Substitutions in a minibinder against a Faecalibacillus intestinalis Rpn family protein

The target was an Rpn family recombination-promoting nuclease/putative transposase from Faecalibacillus intestinalis, possibly a single domain of it.

Target sequence: MIRKAGIHGDYVIIGVEHQSTFDKNMIFRILNYDATTYINQVESKKEVYPIGSFVFYTGDEEWKLPETLKETLKSIPSEMEPNINDWRLPVVDLKTMDARKLMNRRLRNVVEISQSMFAGSYDGLRENRKIETESFMMAATFTCTNIRREDLPEGDEINMCKAMDQLFQRMRD

Starting binder, 80 residues: MEEEEKKRKVPIYAKSLEEAVELYMEGLYEAVSELYKKGDVIVNIISAQLISSNGVKSLEVDVKAYTKDGSVYFELRLKL

Predicted starting complex, target first:
Amino acid sequence: MIRKAGIHGDYVIIGVEHQSTFDKNMIFRILNYDATTYINQVESKKEVYPIGSFVFYTGDEEWKLPETLKETLKSIPSEMEPNINDWRLPVVDLKTMDARKLMNRRLRNVVEISQSMFAGSYDGLRENRKIETESFMMAATFTCTNIRREDLPEGDEINMCKAMDQLFQRMRD
Amino acid sequence: MEEEEKKRKVPIYAKSLEEAVELYMEGLYEAVSELYKKGDVIVNIISAQLISSNGVKSLEVDVKAYTKDGSVYFELRLKL
């Protein structure tokens, strides 16, 4: 198994927060993680590199939280607004991300299948094709779709439209 | 609670958010695939982040798992 935590040579540190749910206190928790990471860089004697944190959201529910700290706080009196510091937390939503921007073909399949699972329809998948069984399971894992590996045909590949049809039939039952 | 454990993000060095997501997904793809090979389980990812503790990198994942005969809802933390 190979984990990729980063690519050497870039001077921006990007933190990925993977979430399938959300709560209003999440932005404060992630802000604290960024602060801790900055402090760790200070304590390690080297340069303090920029940190870009974002949420990778894989939930079915529409994302409802604001992307800034100020929008999360109680209302701020207008005369004090310029004195309140802000902070942004971008969200990459699996439901709307553009699979074509991914270089890895298997991961493009994961995104497309995930989006079909959210939609309850594979109309956006114009062609029936065989895909890696692992890609289908990964999409189920991201979308919290209750599928076990044994629920699928044996083998390293499965028929995408047939698997989706079987899934949708089970969800109606 | 007097837990003083410092969790640090394991940074993904990337040139864009899309690249960062792709690198994250590549690592997670292999780990989740191995998990499914080991058991008859349903794996749902609620949240995950890469951490470092004592120089060991791990993926903390809050997972809901269900048994074959019925729903047993619980959360667990996996290290990879």

All structures were modeled, and every verdict on binding is a prediction from those models, not a measurement.

The binder's first helix lay along a largely hydrophobic surface, with Leu17, Val21, Tyr24, Met25, Leu28 and Tyr29 covering target residues that included Phe54, Phe56, Val92, Leu107, Met138 and Phe142. The loop before this helix reached target Ile14 and Val16, while the loop and strand after it ran past target Arg148, Thr141 and His18.

With Gly39Pro, predicted binding came out stronger than for the starting design. Binder Gly39, in the loop after the helix, had made no steady contact, whereas the proline formed backbone hydrogen bonds with target Arg149 and Glu150. Proline restricts the backbone and may have held the loop in a shape suited to this pairing. The variant became the current lead.

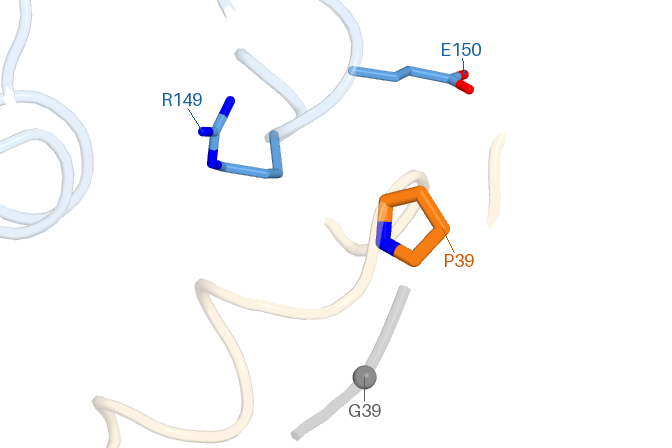
Gly39Pro near target Arg149 and Glu150, with the old binder laid onto the new pose (old residue gray, new orange, target blue). Throughout, dashed lines are the polar contacts of just the one model drawn; the description keeps to bonds found in a majority of the models.

For the binder carrying Lys7Arg/Arg8Met/Glu18Leu/Tyr24Trp, the modeled association was favored over the current lead. In the binder's first loop, Arg7 lost a marginal contact with target Tyr33, and Met8 settled against target Asn40. On the helix, Leu18 kept target Lys101 and added Met97. Trp24 gave up the tyrosine's hydrogen bond to target His18 but still touched Val16, His18 and Phe56, and also reached Phe142. Extra nonpolar contact may have helped, though no single substitution could be credited. All four were carried forward.

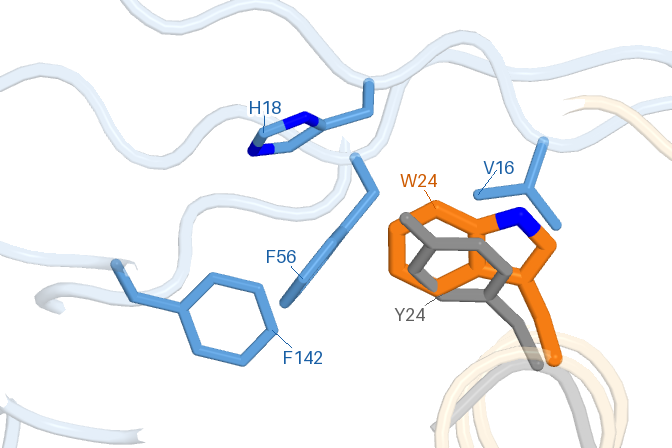
Tyr24Trp with target Val16, His18, Phe56 and Phe142.

The Leu50Phe variant was predicted to bind better than the current lead. Neither side chain at this position in the binder's first strand touched the target steadily in this comparison, so the contacts did not explain the gain. Phe50 was kept.

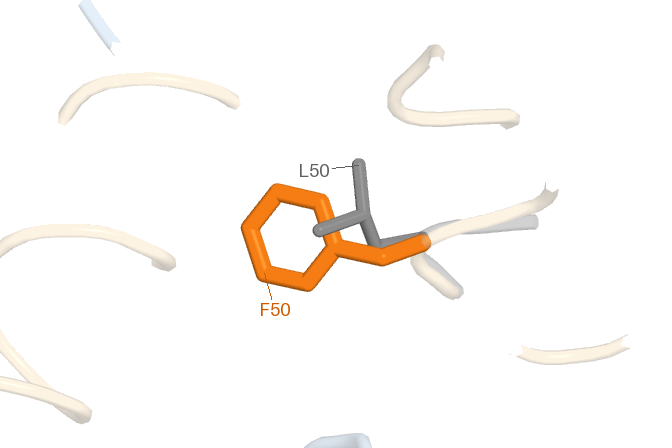
Leu50Phe, with no target residue close enough to draw.

In the Glu19Tyr variant, the computed interaction was weaker than in the current lead. This helix position had no steady target contact before or after. Elsewhere, binder Tyr36 and Asp40 lost backbone hydrogen bonds to target Arg149 and Arg148, suggesting an indirect effect. Glu19 stayed.

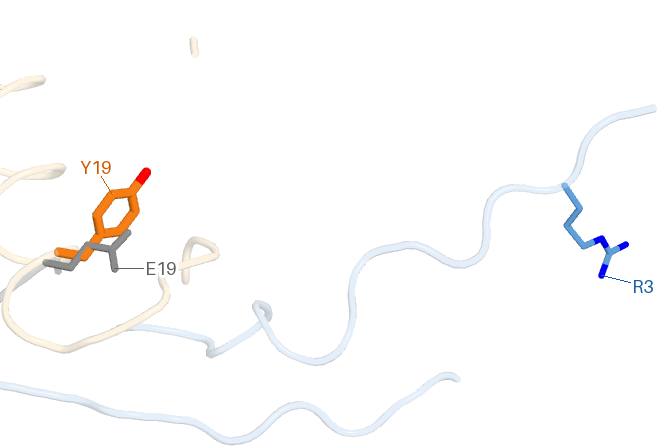
Glu19Tyr with target Arg3.

By the model's reckoning, Tyr13Arg made a stronger binder than the current lead. In the loop before the helix, the tyrosine had rested on target Gly6 and Val12. The arginine instead lay against target Asp10 and Tyr11, forming a salt bridge with Asp10, and binder Ala14 gained a backbone hydrogen bond to that same aspartate. A long, positive side chain probably helped anchor the loop at this acidic spot. The variant became the current lead.

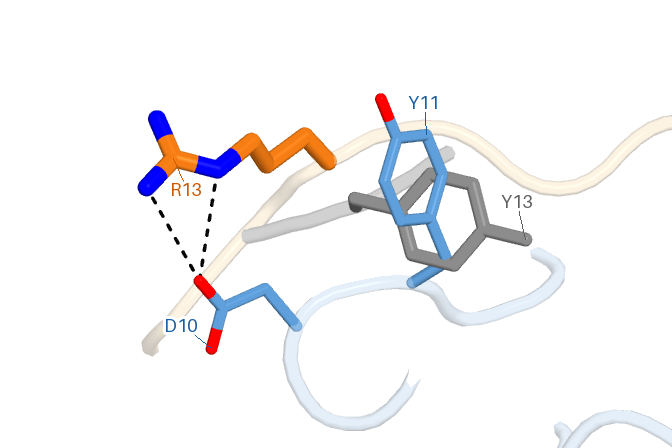
Tyr13Arg with target Asp10 and Tyr11, the old binder laid onto the new pose.

For predicted binding, Ser33Glu was harmful. Binder Ser33, on the helix, had only grazed target Glu134, while the glutamate formed a salt bridge with target Arg106. Bringing a negative charge near Glu134 may have cost more than the bridge returned. The serine was retained.

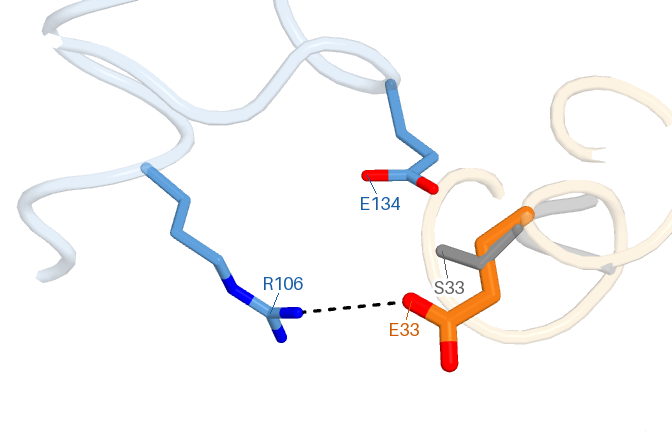
Ser33Glu with target Arg106 and Glu134.

With Arg13His, modeled binding came out weaker than for the current lead. The histidine still touched target Asp10 and Tyr11, but the salt bridge was gone. Histidine is shorter and mostly uncharged at neutral pH, so the result suggested that contact alone could not replace the charge pair. Arg13 stayed.

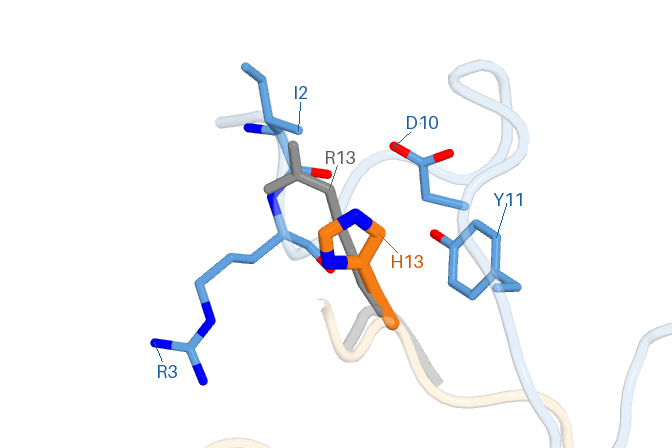
Arg13His with target Ile2, Arg3, Asp10 and Tyr11.

For the binder carrying Leu17Met, the predicted association was disfavored relative to the current lead. Leu17, early in the helix, sat against target Phe54 and Val92. Methionine kept both and added Pro90, but the preceding binder loop lost contacts with target Asp10, Ile13 and Tyr49 while picking up others. The compact, branched leucine may have seated this end of the binder better, and it was kept.

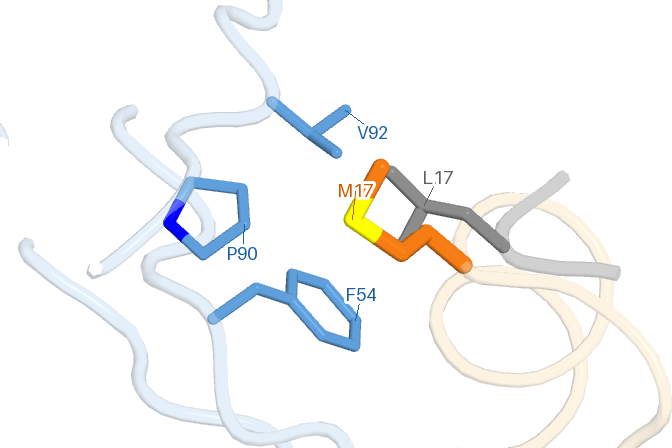
Leu17Met with target Phe54, Pro90 and Val92.

The Tyr29Arg variant was judged far worse than the current lead in predicted binding. On the binder helix, Tyr29 had nestled among target Arg106, Leu107, Val110, Glu134, Ser135 and Met138, hydrogen bonding to both the side chain and backbone of Ser135. Arginine made a salt bridge with Glu134, but lost those hydrogen bonds and the Leu107 and Val110 contacts, and put positive charge near Arg106. The pose shifted. The site appeared to need a ring with a polar tip, and Tyr29 remained.

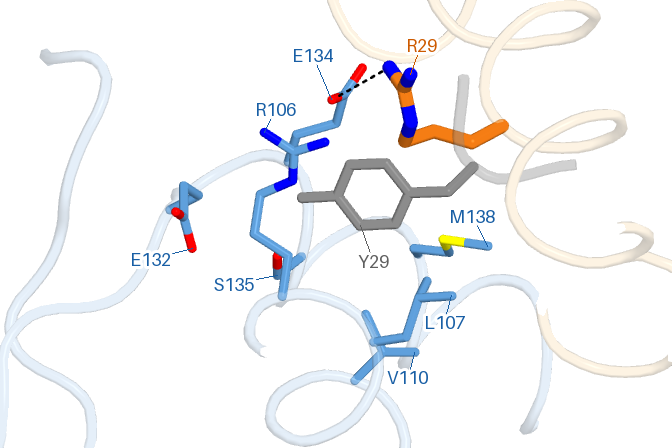
Tyr29Arg with target Arg106, Leu107, Val110, Glu134, Ser135 and Met138.

In the Arg13Glu variant, the modeled interaction was weaker than in the current lead. Glutamate kept target Tyr11 but lost Asp10, and neighboring binder Ile12 lost its backbone hydrogen bond to target Val12. As with tyrosine and histidine, the lack of a positive partner for Asp10 was a plausible cause. Arg13 was retained.

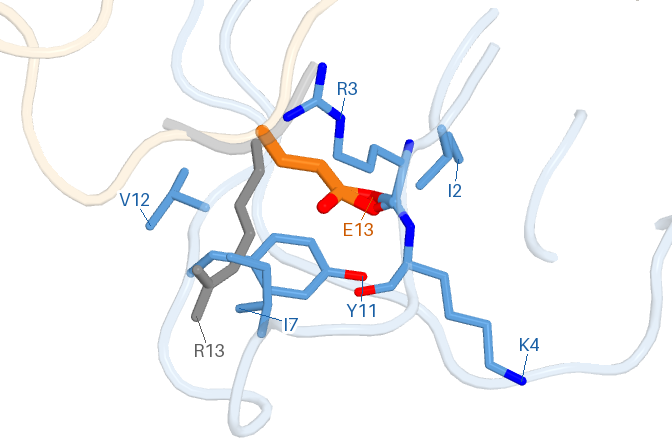
Arg13Glu with target residues including Arg3, Tyr11 and Val12, the old binder laid onto the new pose.

By the model's reckoning, Leu17Arg made a far weaker binder than the current lead. Like methionine, arginine touched target Phe54, Pro90 and Val92 and disturbed the preceding loop's contacts. It also brought a charge onto a hydrophobic patch and close to target Arg88, which probably explained the larger penalty. Leu17 stayed.

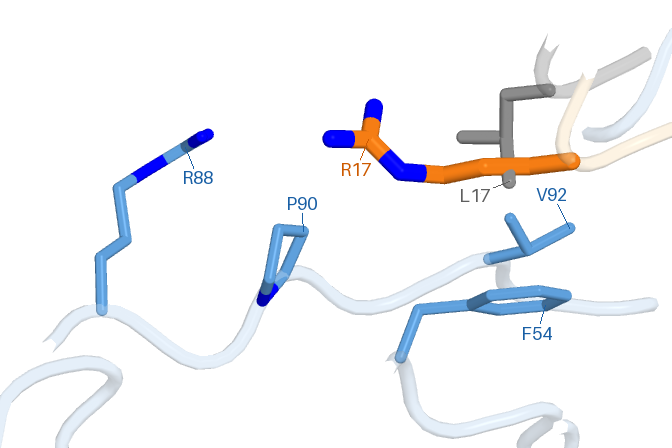
Leu17Arg with target Phe54, Arg88, Pro90 and Val92.

For predicted binding, Pro11Leu/Ala14Val/Leu17Phe/Trp24Tyr was very harmful. In the binder loop, Leu11 kept target Tyr11 but lost the proline's contacts with Ile13 and Tyr49, while Val14 traded the backbone hydrogen bond to target Asp10 for contact with Ile14. On the helix, Phe17 kept target Phe54 but left Val92 for Gly52 and Pro90, and Tyr24 hydrogen bonded to target His18 but lost Val16. The pose shifted, perhaps because bulkier residues crowded the loop and the start of the helix. The cause could not be assigned to any one substitution, and none was kept.

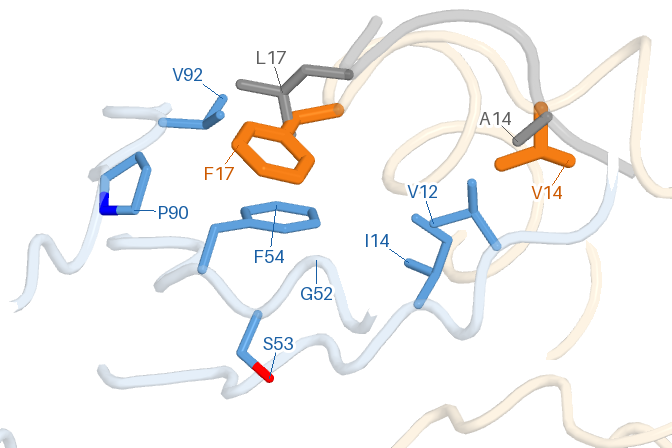
Leu17Phe and Ala14Val with target residues including Ile14, Gly52, Phe54, Pro90 and Val92.

With Val21Leu, computed binding came out about equal to the current lead. At this helix position, leucine kept the valine's contacts with target Phe54, Phe56 and Val92 and added Met97, while binder Met25 lost Phe56. The patch seemed to accept either aliphatic residue, and Val21 remained.

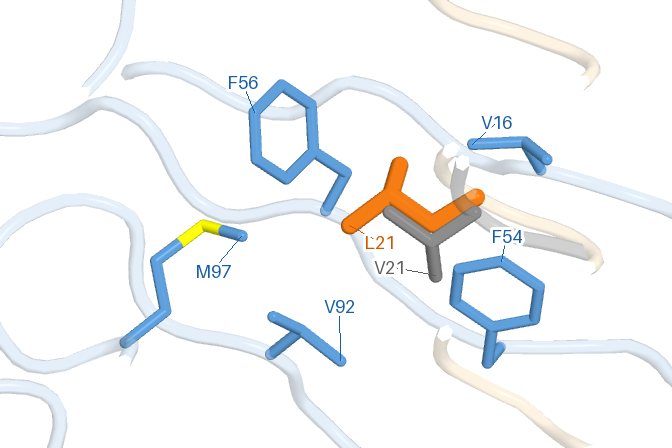
Val21Leu with target Val16, Phe54, Phe56, Val92 and Met97.

For the binder carrying Lys9Leu/Leu18Val/Lys38Leu/Asp40Glu, the modeled association was strongly disfavored relative to the current lead. Binder Leu9 kept target Ile13 and added Thr37, Val18 still touched target Lys101, and Leu38, like the lysine, only brushed target Arg149. Binder Glu40 kept the backbone hydrogen bond to target Arg148 but brought its charge near Glu150, and binder Tyr36 lost its bond to Arg149. Repulsion may have contributed, but these modest changes did not clearly account for so large a drop. The set was dropped.

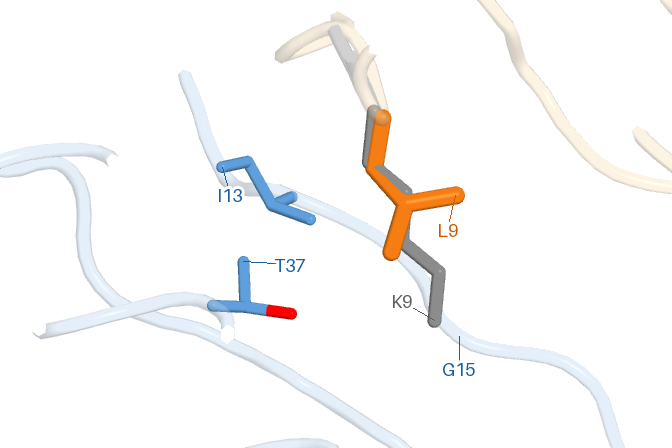
Lys9Leu with target Ile13, Gly15 and Thr37.

The Glu26Asp variant was judged equivalent to the current lead in predicted binding. The shorter acid on the binder helix kept the hydrogen bond to target Asn104 and exchanged packing against Asn104 and Leu107 for a salt bridge with Arg106. Gain and loss apparently balanced, and Glu26 stayed.

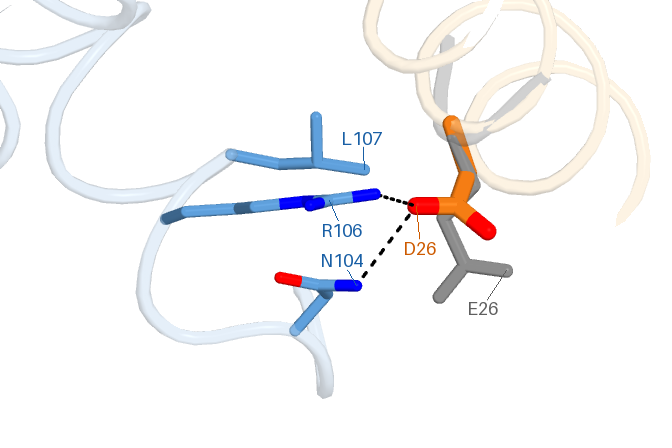
Glu26Asp with target Asn104, Arg106 and Leu107.

In the Val41Tyr variant, the modeled interaction was about as strong as in the current lead. Both side chains at this binder loop position only skimmed target Met137, Ile147 and Arg148, so the ring seemed to find nothing more to hold. Val41 was kept.

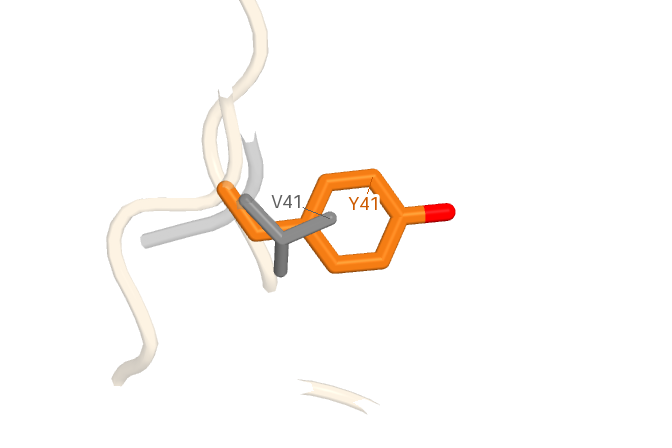
Val41Tyr, with no target residue close enough to draw.

By the model's reckoning, Lys15Arg made about as good a binder as the current lead. Either basic residue, just ahead of the binder helix, rested against target Asp10 without a salt bridge, consistent with a neutral exchange. Lys15 remained.

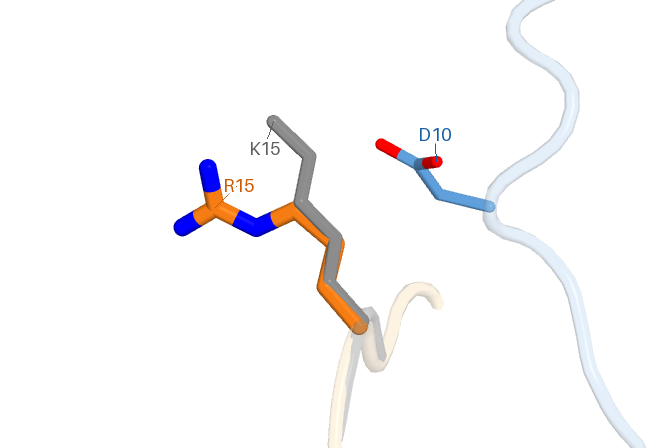
Lys15Arg with target Asp10.

For predicted binding, Trp24Tyr was inconsequential. Restoring the binder's original tyrosine preserved contact with target Val16, His18 and Phe56 and recovered the hydrogen bond to His18. Either ring evidently suited the site, suggesting that position 24 alone explained neither the gain nor the loss in the two earlier combinations that changed it. Trp24 stayed.

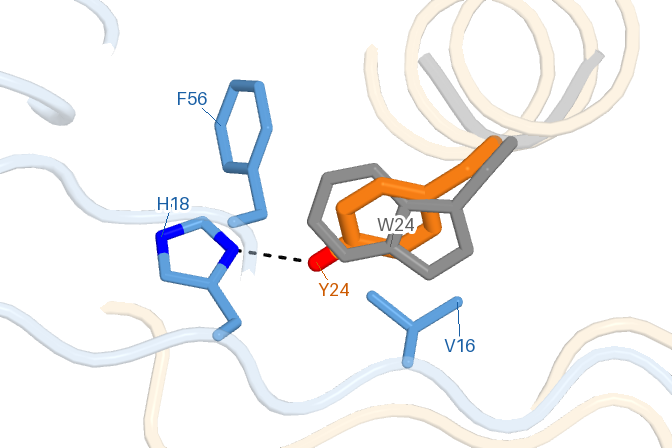
Trp24Tyr with target Val16, His18 and Phe56.

The best design overall carried Lys7Arg/Arg8Met/Tyr13Arg/Glu18Leu/Tyr24Trp/Gly39Pro/Leu50Phe. It was predicted to bind far better than the start, with a confidently modeled interface.

Final binder: MEEEEKRMKVPIRAKSLLEAVELWMEGLYEAVSELYKKPDVIVNIISAQFISSNGVKSLEVDVKAYTKDGSVYFELRLKL

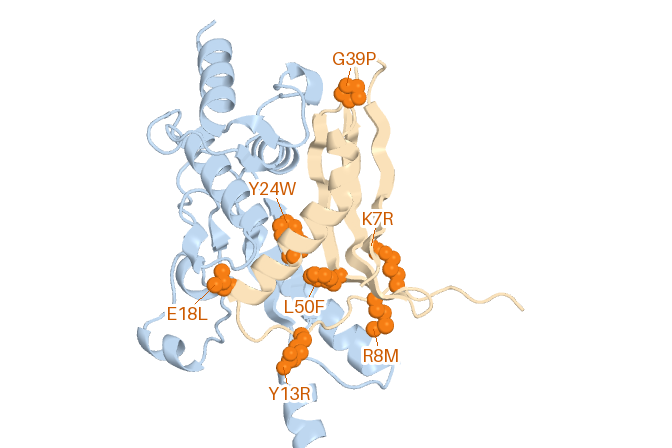
The final complex, with the target pale blue, the binder pale orange and side chains that differ from the start shown as orange spheres.

The predictions favored a binder helix with a nonpolar face over target Phe54, Phe56 and Val92: leucine at 17, valine or leucine at 21, and tryptophan or tyrosine at 24, beside target His18. Further along, they favored tyrosine at 29, hydrogen bonded to target Ser135, and accepted either acid at 26 near target Asn104. In the flanking loops they favored arginine at 13, paired with target Asp10, and proline at 39, with backbone bonds to target Arg149 and Glu150. Phenylalanine was preferred at 50 for unclear reasons, although it touched target Ile14 in the final model.

The predictions argued most strongly against arginine at binder positions 17 and 29, and also against methionine at 17, histidine or glutamate at 13, tyrosine at 19 and glutamate at 33. Salt bridges with target Arg106 or Glu134 brought no predicted gain, and were no replacement for a well-fitted side chain.